The surface this binder covers is a small, mixed patch: the end of a helix carrying an acidic residue and a leucine, the proline-rich loop that follows it, and a nearby strand that starts with a tryptophan. The target is a peptidase inhibitor family I36 protein from unclassified Streptomyces, and the binder is a nanobody. Nobody measured binding here; the structures and the effects described are all outputs of a computational model.

Target sequence: MRKFWPMVAVGMAAAFLPVAAPQTTAAQELCPPGKFCLFENSNGRGHWASYTSATADVRRQGLTAARADLNASKHAWCLWSQPNYKGTKKVLPRSNQGLHNLGGSFLSAASASTPLC

Starting binder sequence: EVQLVESGGGLVQPGGSLRLSCAASGRTSDVFFMAWFRQAPGQEREFVAGINLYRGTTLYADSVRGRFTNSRDNSKNTLYLQMNSLRAEDTAVYYCAAMTIDVTGGRNINGAMDYWGQGTLVTVSS

Backbone model:
């Protein structure tokens, strides 16, 4: 929809609100410099955690799973669908400039600076 | 071992302005994000405004966007909150908070703050 219709609770017909340009999410501002951050929800809401080298299980920091990342580190990172670096592996070869949807659920991660990745 | 001391709270009429200050001391070199929160009686503490000290980006709650301005004086380790067009619903205790690079995560922005000030009361009333 290029057209506007407000999501406000007013029962008046009007053109819908315009589509806003993409904005930097709050998640990008909370990830410490030099760290790799994982987020429970693909939109960056909910529990989040920061890491320097590895996590055997993101649930130790309260995430049900990692579904988005923000890589403020200088390293690629590996993610696994199961704890303890097991299951389906995904390689993130880039430092990103914003929140990235992982397209799945992951439970462990390691930096390419470690032997695990 | 970061200490945060707020000042500048007081009584102000609706439509008025007030500027809060937060002086930071101690090991401030590890602080990368500072913020203002507020808590009205019977309410949860809510985020008001924040600044990423590394990126220079400011964040605002929707309820204060356009009326409040967050700023910082690096030479004095001081965070300011300029509050304009004040309303009765802005009445709250205002807290300064800081997050260090040692943060490991949290449920939300509130839970990620490592240090908190004692608060300064802002009352908006006729």
């Amino acid at each position: 929809m290029r057209k506007f219709w407000p999501m406000v609770a007013v029962g008046m017909a009007a053109a819908f609100l315009p589509v806003a340009a993409p904005q930097t999410t709050a998640a990008q501002e909370l990830c410490p410099p030099g760290k790799f951050c994982l987020f429970e929800n693909s939109n960056g809401r909910g529990h989040w955690a920061s890491y320097t080298s590895a996590t055997a299980d993101v649930r130790r920091q309260g995430l049900t799973a990692a579904r988005a990342d923000l890589n403020a580190s200088k390293h690629a990172w590996c993610l696994w669908s199961q704890p303890n670096y097991k299951g389906t592996k995904k390689v993130l070869p880039r430092s990103n400039q914003g929140l990235h949807n992982l397209g799945g659920s992951f439970l462990s991660a390691a930096s390419a600076s470690t032997p695990l990745c | 071992e970061v200490q945060l001391v707020e000042s500048g709270g007081g009584l102000v009429q609706p439509g008025g302005s007030l500027r809060l200050s937060c002086a930071a001391s101690g090991r401030t070199s590890d602080v990368f994000f500072m913020a203002w929160f507020r808590q009205a009686p019977g309410q949860e503490r809510e985020f008001v405004a924040g600044i990423n000290l590394y990126r220079g980006t400011t964040l605002y709650a929707d309820s204060v966007r356009g009326r409040f301005t967050n700023s910082r004086d690096n030479s004095k380790n001081t965070l300011y909150l300029q509050m304009n067009s004040l309303r009765a619903e802005d009445t709250a205790v205002y807290y300064c908070a800081a997050m260090t690079i040692d943060v490991t995560g949290g449920r939300n922005i509130n839970g990620a703050m490592d240090y908190w000030g004692q608060g300064t009361l802002v009352t908006v009333s006729s």

Numbering ran sequentially along each chain, not by an antibody scheme. In the starting model, the binder's CDR1 placed Phe32 and Phe33 over the target's Leu30, with Phe32 also covering target Cys31, Pro32 and Pro33. CDR2 worked mainly on target Glu29: the Asn52 side chain hydrogen-bonded to its backbone, Arg55 formed a salt bridge with it, and Thr57 and Leu59 lay against it. Tyr54 sat on Pro33. CDR3 ran beside the target strand, where Thr104 and Gly106 paired backbone to backbone with Ser50 and Trp48. This design was the first reference.

The first variant, G105A, changed a CDR3 glycine beside the target strand. Carrying it, the binder was predicted to attach to the target about as firmly as the reference. Gly105 had only grazed target Trp48, Ala49 and Ser50, while Ala105 rested on Ala49 and Gln61. The pose shifted, and binder Ile101 lost its contacts with target Pro33 and Lys35, which may have offset the small gain. The reference stayed as it was.

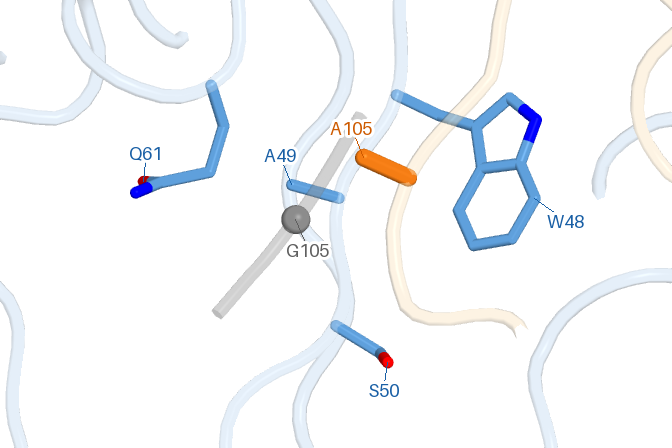
G105A, with the old side chain in gray, the new one in orange and target residues Trp48, Ala49, Ser50 and Gln61 in blue. These views use one predicted model apiece and draw its polar contacts as dashes; the text counts only contacts that most of the models share.

The next variant was R107K, also in CDR3. With this change applied, contact with the target was expected to keep about the same strength. Arg107 had lain against target His47, and Lys107 did likewise despite a shift in pose. Both side chains are long and positively charged, which probably explains the easy exchange. The reference was kept.

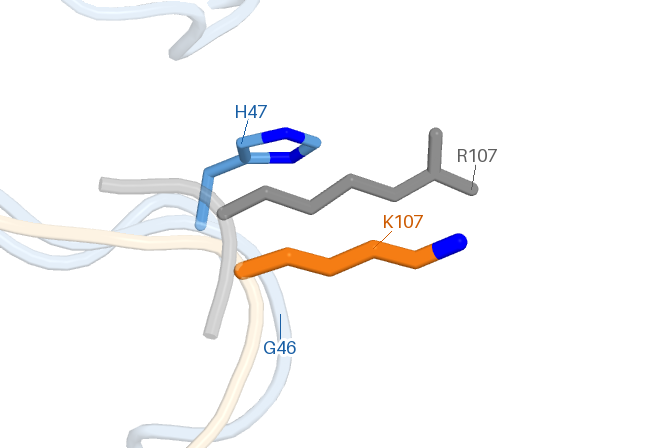
R107K beside target residues Gly46 and His47.

Y54F removed a hydroxyl group from CDR2. Following this change, the binder was predicted to bind the target about as strongly as before. Tyr54 had covered target Pro33 with its ring, and Phe54 still did. The hydroxyl had made no listed contact, so its loss probably cost little. The reference did not change.

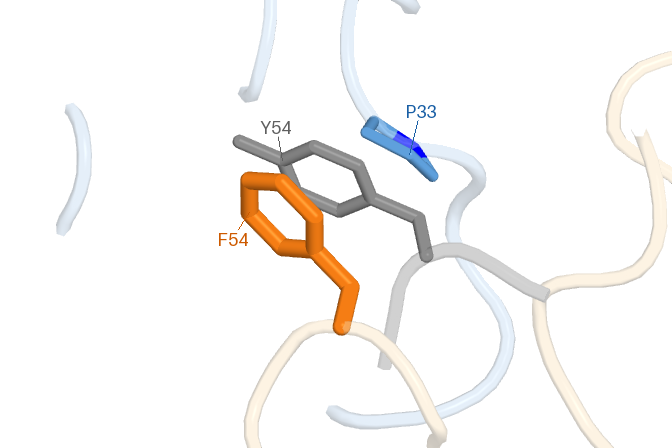
Y54F over target residue Pro33.

F32Y made the opposite kind of swap in CDR1, adding a hydroxyl. Once it was made, the binder was predicted to grip the target more loosely than the reference did. Tyr32 kept all of Phe32's neighbors on the target: Leu30, Cys31, Pro32 and Pro33. Elsewhere, binder Met99 gained contact with Leu30 while Ile101 lost Pro33. A likely reason is that the added polar group suited this largely nonpolar patch poorly. The variant was set aside.

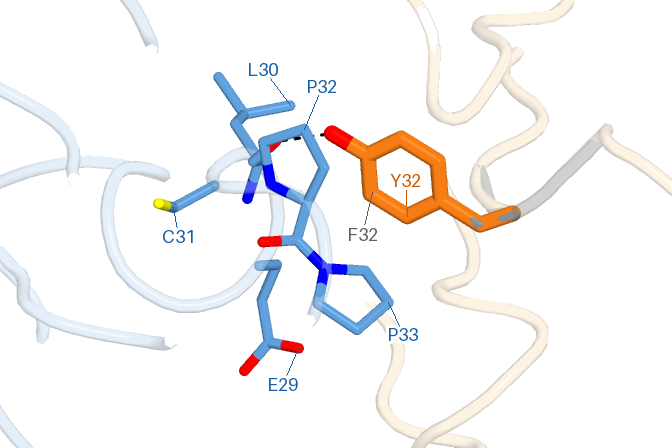
F32Y near target residues Glu29, Leu30, Cys31, Pro32 and Pro33.

R55I replaced a charged CDR2 side chain with a nonpolar one. Carrying it, the binder was predicted to attach to the target far less firmly. Arg55 had packed against target Gln28 and formed a salt bridge with Glu29; Ile55 only skimmed both. The loss of positive charge opposite Glu29 is the probable cause. The reference stayed in place.

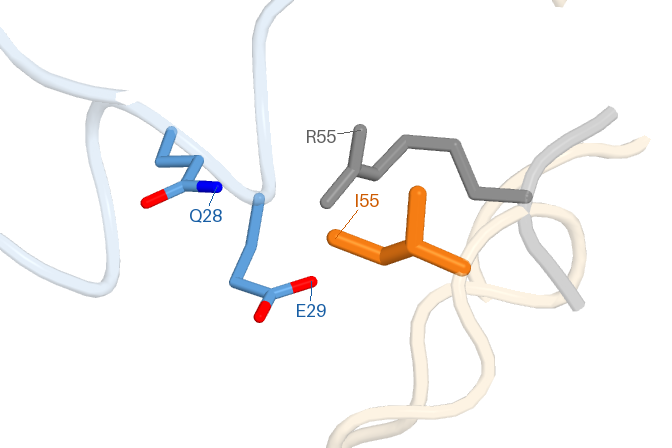
R55I facing target residues Gln28 and Glu29.

N52S shortened another CDR2 side chain that served Glu29. When it was applied, contact with the target was expected to weaken. Asn52 had both hydrogen-bonded to the backbone of Glu29 and packed on that residue. Ser52 kept a hydrogen bond to Glu29, but no longer to its backbone, and the packing went. The pose also moved, with binder Leu59 losing target Ala26. Serine's smaller size probably left it less able to fill the same role. The change was not carried forward.

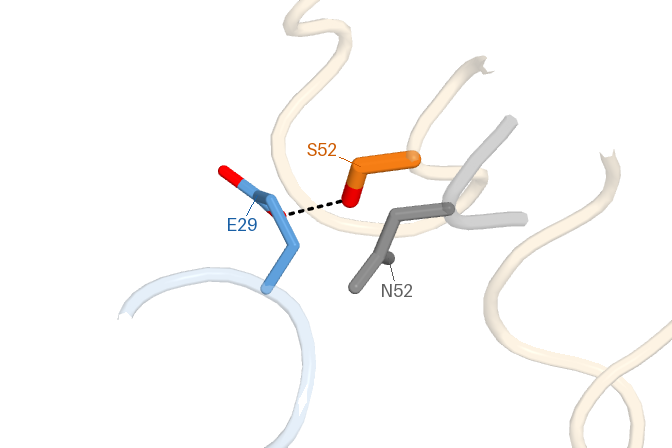
N52S at target residue Glu29.

G105Y returned to the CDR3 glycine, this time with a large aromatic side chain. Following this change, the binder was predicted to bind the target more strongly. Gly105 had only brushed the strand; Tyr105 packed on target Ala49 and Gln61. As with alanine at this position, Ile101 lost Pro33 and Lys35, and Met99 gained Leu30. The larger side chain may have covered enough extra surface to outweigh those losses, although the contacts alone do not separate it clearly from alanine. G105Y became the new reference.

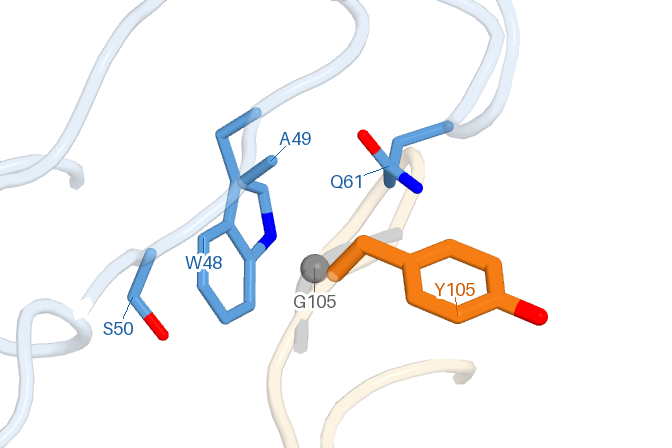
G105Y against target residues Trp48, Ala49, Ser50 and Gln61.

I101K changed the CDR3 residue that, in this reference, barely reached target Lys35. Once it was made, the binder was predicted to grip the target about as tightly as the reference did. Lys101 packed on target Pro33, a contact Ile101 had lost. That single contact apparently counted for little by itself. The reference kept its isoleucine.

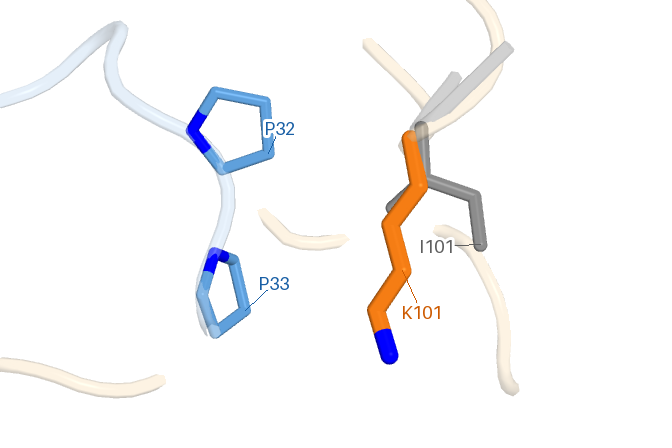
I101K near target residues Pro32 and Pro33.

N52K put a long, charged side chain at the CDR2 position facing Glu29. Carrying it, the binder was predicted to attach to the target far less firmly. Asn52 had hydrogen-bonded to Glu29, including its backbone, and packed on it; with Lys52 the model no longer settled on a reliable arrangement. Opposite charges might have been expected to help, so charge does not explain the result. Losing asparagine's compact amide is a possible reason. The reference was retained.

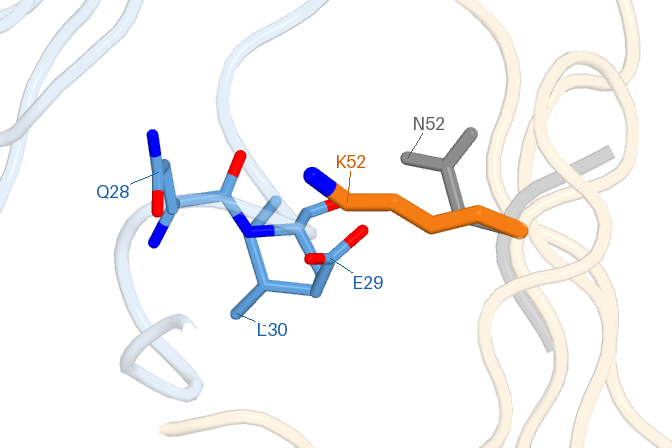
N52K by target residues Gln28, Glu29 and Leu30.

M99I exchanged one nonpolar CDR3 side chain for another. With it applied, contact with the target was expected to weaken. Met99 had packed on target Leu30 and Trp48, whereas Ile99 reached only Leu30. Ile101 recovered Pro33 and Lys35, and Val103 recovered Pro32, yet these gains did not compensate in the prediction. The shorter reach of isoleucine may be why. The reference remained.

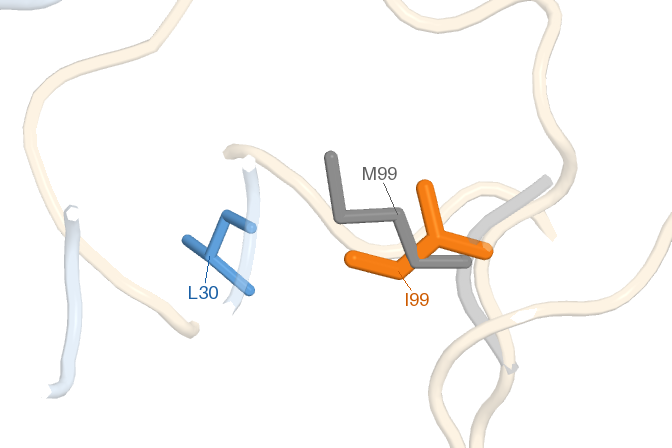
M99I at target residue Leu30.

T58S+I101K+G106S+D114A combined one CDR2 change with three in CDR3. Following them, the binder was predicted to bind the target more strongly. Residues 58 and 114 had no steady target contact before or after. Lys101 packed on target Pro33 and its backbone hydrogen-bonded to Lys35. Ser106 kept the backbone pairing with Trp48 that Gly106 had made, and added packing on it. The pose shifted too, giving up some contacts, including Met99 on Leu30. I101K had shown no benefit alone, but the other changes were not separated, so the credit belongs to the group. All four were carried into the new reference.

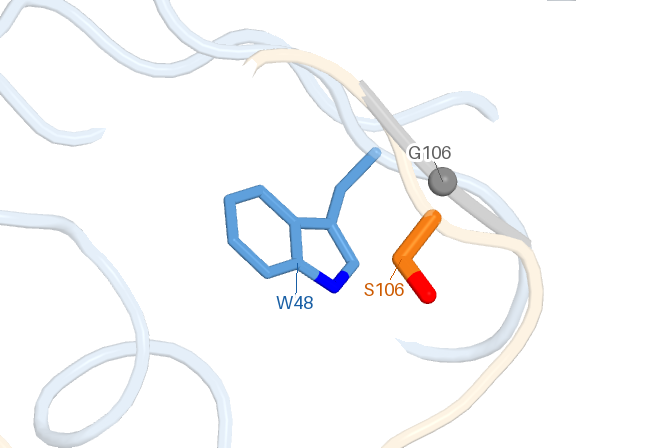
G106S, one of the four combined changes, at target residue Trp48.

V103M lengthened a nonpolar CDR3 side chain. Once it was made, the binder was predicted to grip the target more tightly than the reference did. Val103 had packed on target Pro32, and Met103 covered both Pro32 and Trp48. The backbone hydrogen bond to Ser50 was unaffected. The longer side chain probably added useful nonpolar contact. V103M joined the reference.

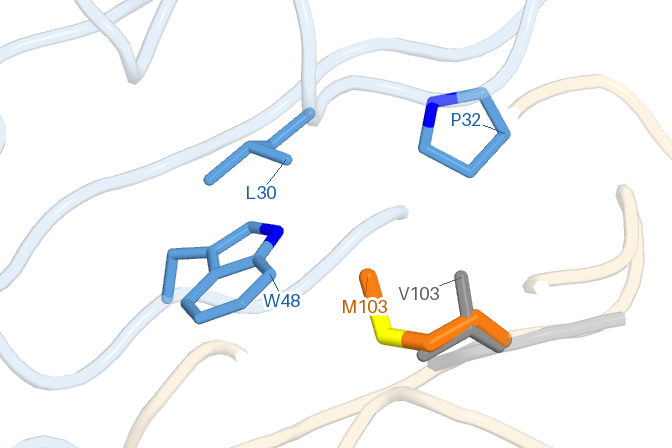
V103M among target residues Leu30, Pro32 and Trp48.

R55K revisited the CDR2 salt bridge with a different positive side chain. Carrying it, the binder was predicted to attach to the target about as firmly. Like Arg55, Lys55 packed on Glu29 and held the salt bridge; it exchanged packing on Gln28 for a hydrogen bond to that residue's backbone. Retained charge likely accounts for the tolerance. The reference kept arginine.

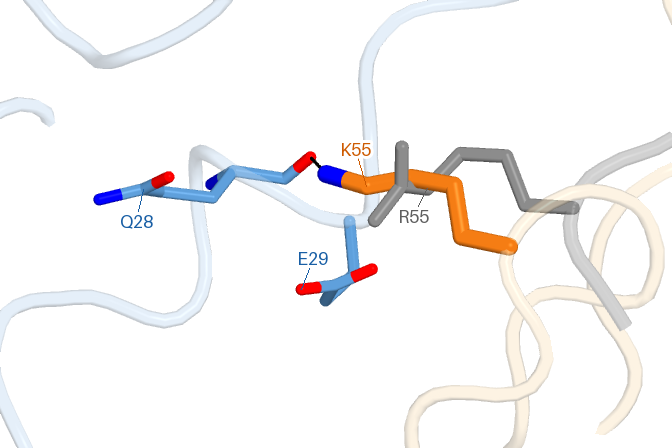
R55K facing target residues Gln28 and Glu29.

Y105E replaced the CDR3 tyrosine with an acidic side chain. When it was applied, contact with the target was expected to hold at about the same strength. Tyr105 had hydrogen-bonded to His47 and packed on His47, Ala49, Gln61, Gly62 and Leu63. Glu105 kept the hydrogen bond and the packing on Ala49 and Gln61. Those shared contacts may have been enough. Tyrosine stayed in the reference.

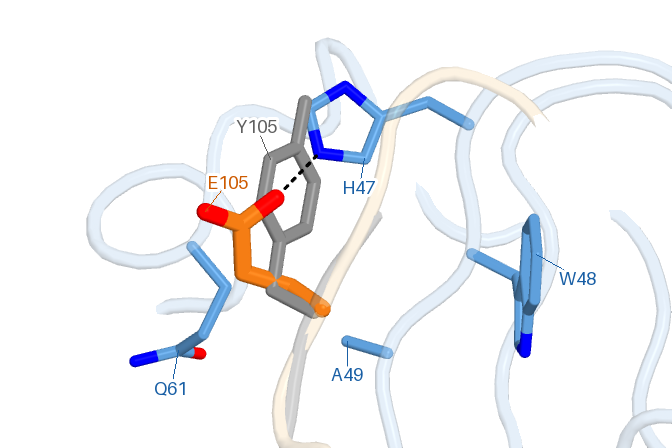
Y105E near target residues His47, Trp48, Ala49 and Gln61.

N52Q+L59K+T104L+S106P altered two CDR2 and two CDR3 positions together. Following these changes, the binder was predicted to bind the target far more weakly. Asn52 and Leu59 had held Glu29, with Leu59 also on Ala26, while Thr104 and Ser106 had paired with the target strand. None of the four replacements had a reliable modelled placement. Swapping nonpolar Leu59 for a charged residue may have contributed, but the individual effects cannot be told apart. The reference was unchanged.

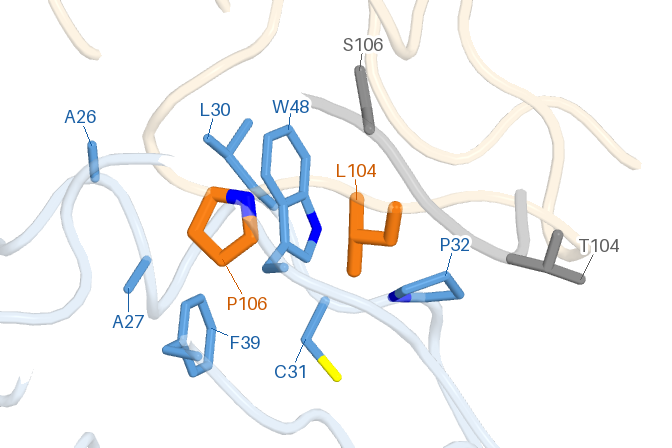
T104L+S106P, two of the four combined changes, near target residues Ala26, Ala27, Leu30, Cys31, Pro32, Phe39 and Trp48.

The best design was therefore the one carrying T58S+I101K+V103M+G105Y+G106S+D114A, predicted to bind far more strongly than the starting binder.

Final binder sequence: EVQLVESGGGLVQPGGSLRLSCAASGRTSDVFFMAWFRQAPGQEREFVAGINLYRGTSLYADSVRGRFTNSRDNSKNTLYLQMNSLRAEDTAVYYCAAMTKDMTYSRNINGAMAYWGQGTLVTVSS

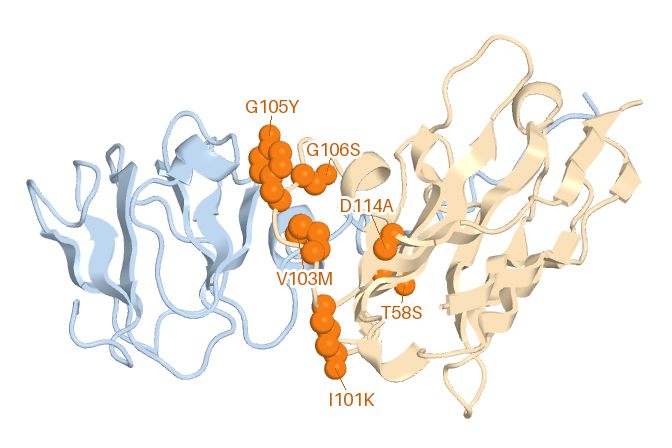
The whole final complex, with the target in pale blue, the binder in pale orange and the side chains that differ from the start as orange spheres.

The predictions favor a binder that holds target Glu29 from CDR2. Position 55 needs a positive charge, with arginine and lysine about equal and isoleucine much poorer. Position 52 favors asparagine; serine and lysine both did worse. On the nonpolar patch around Leu30, Pro32 and Pro33, phenylalanine is preferred to tyrosine at position 32, while either ring serves at 54. Along the strand, methionine suits positions 99 and 103, where it can reach Trp48. Position 105 accepts several side chains: tyrosine improved on glycine, alanine did not, and glutamate roughly matched tyrosine, so an aromatic ring is not strictly required. Either long positive side chain works at 107 beside His47. Serine at 106 and lysine at 101 came with an improved group, but their own contributions remain uncertain. What to avoid most clearly is losing the charge at 55 or putting lysine at 52; disturbing 52, 59, 104 and 106 together is also strongly disfavored, though which change does the harm is unknown.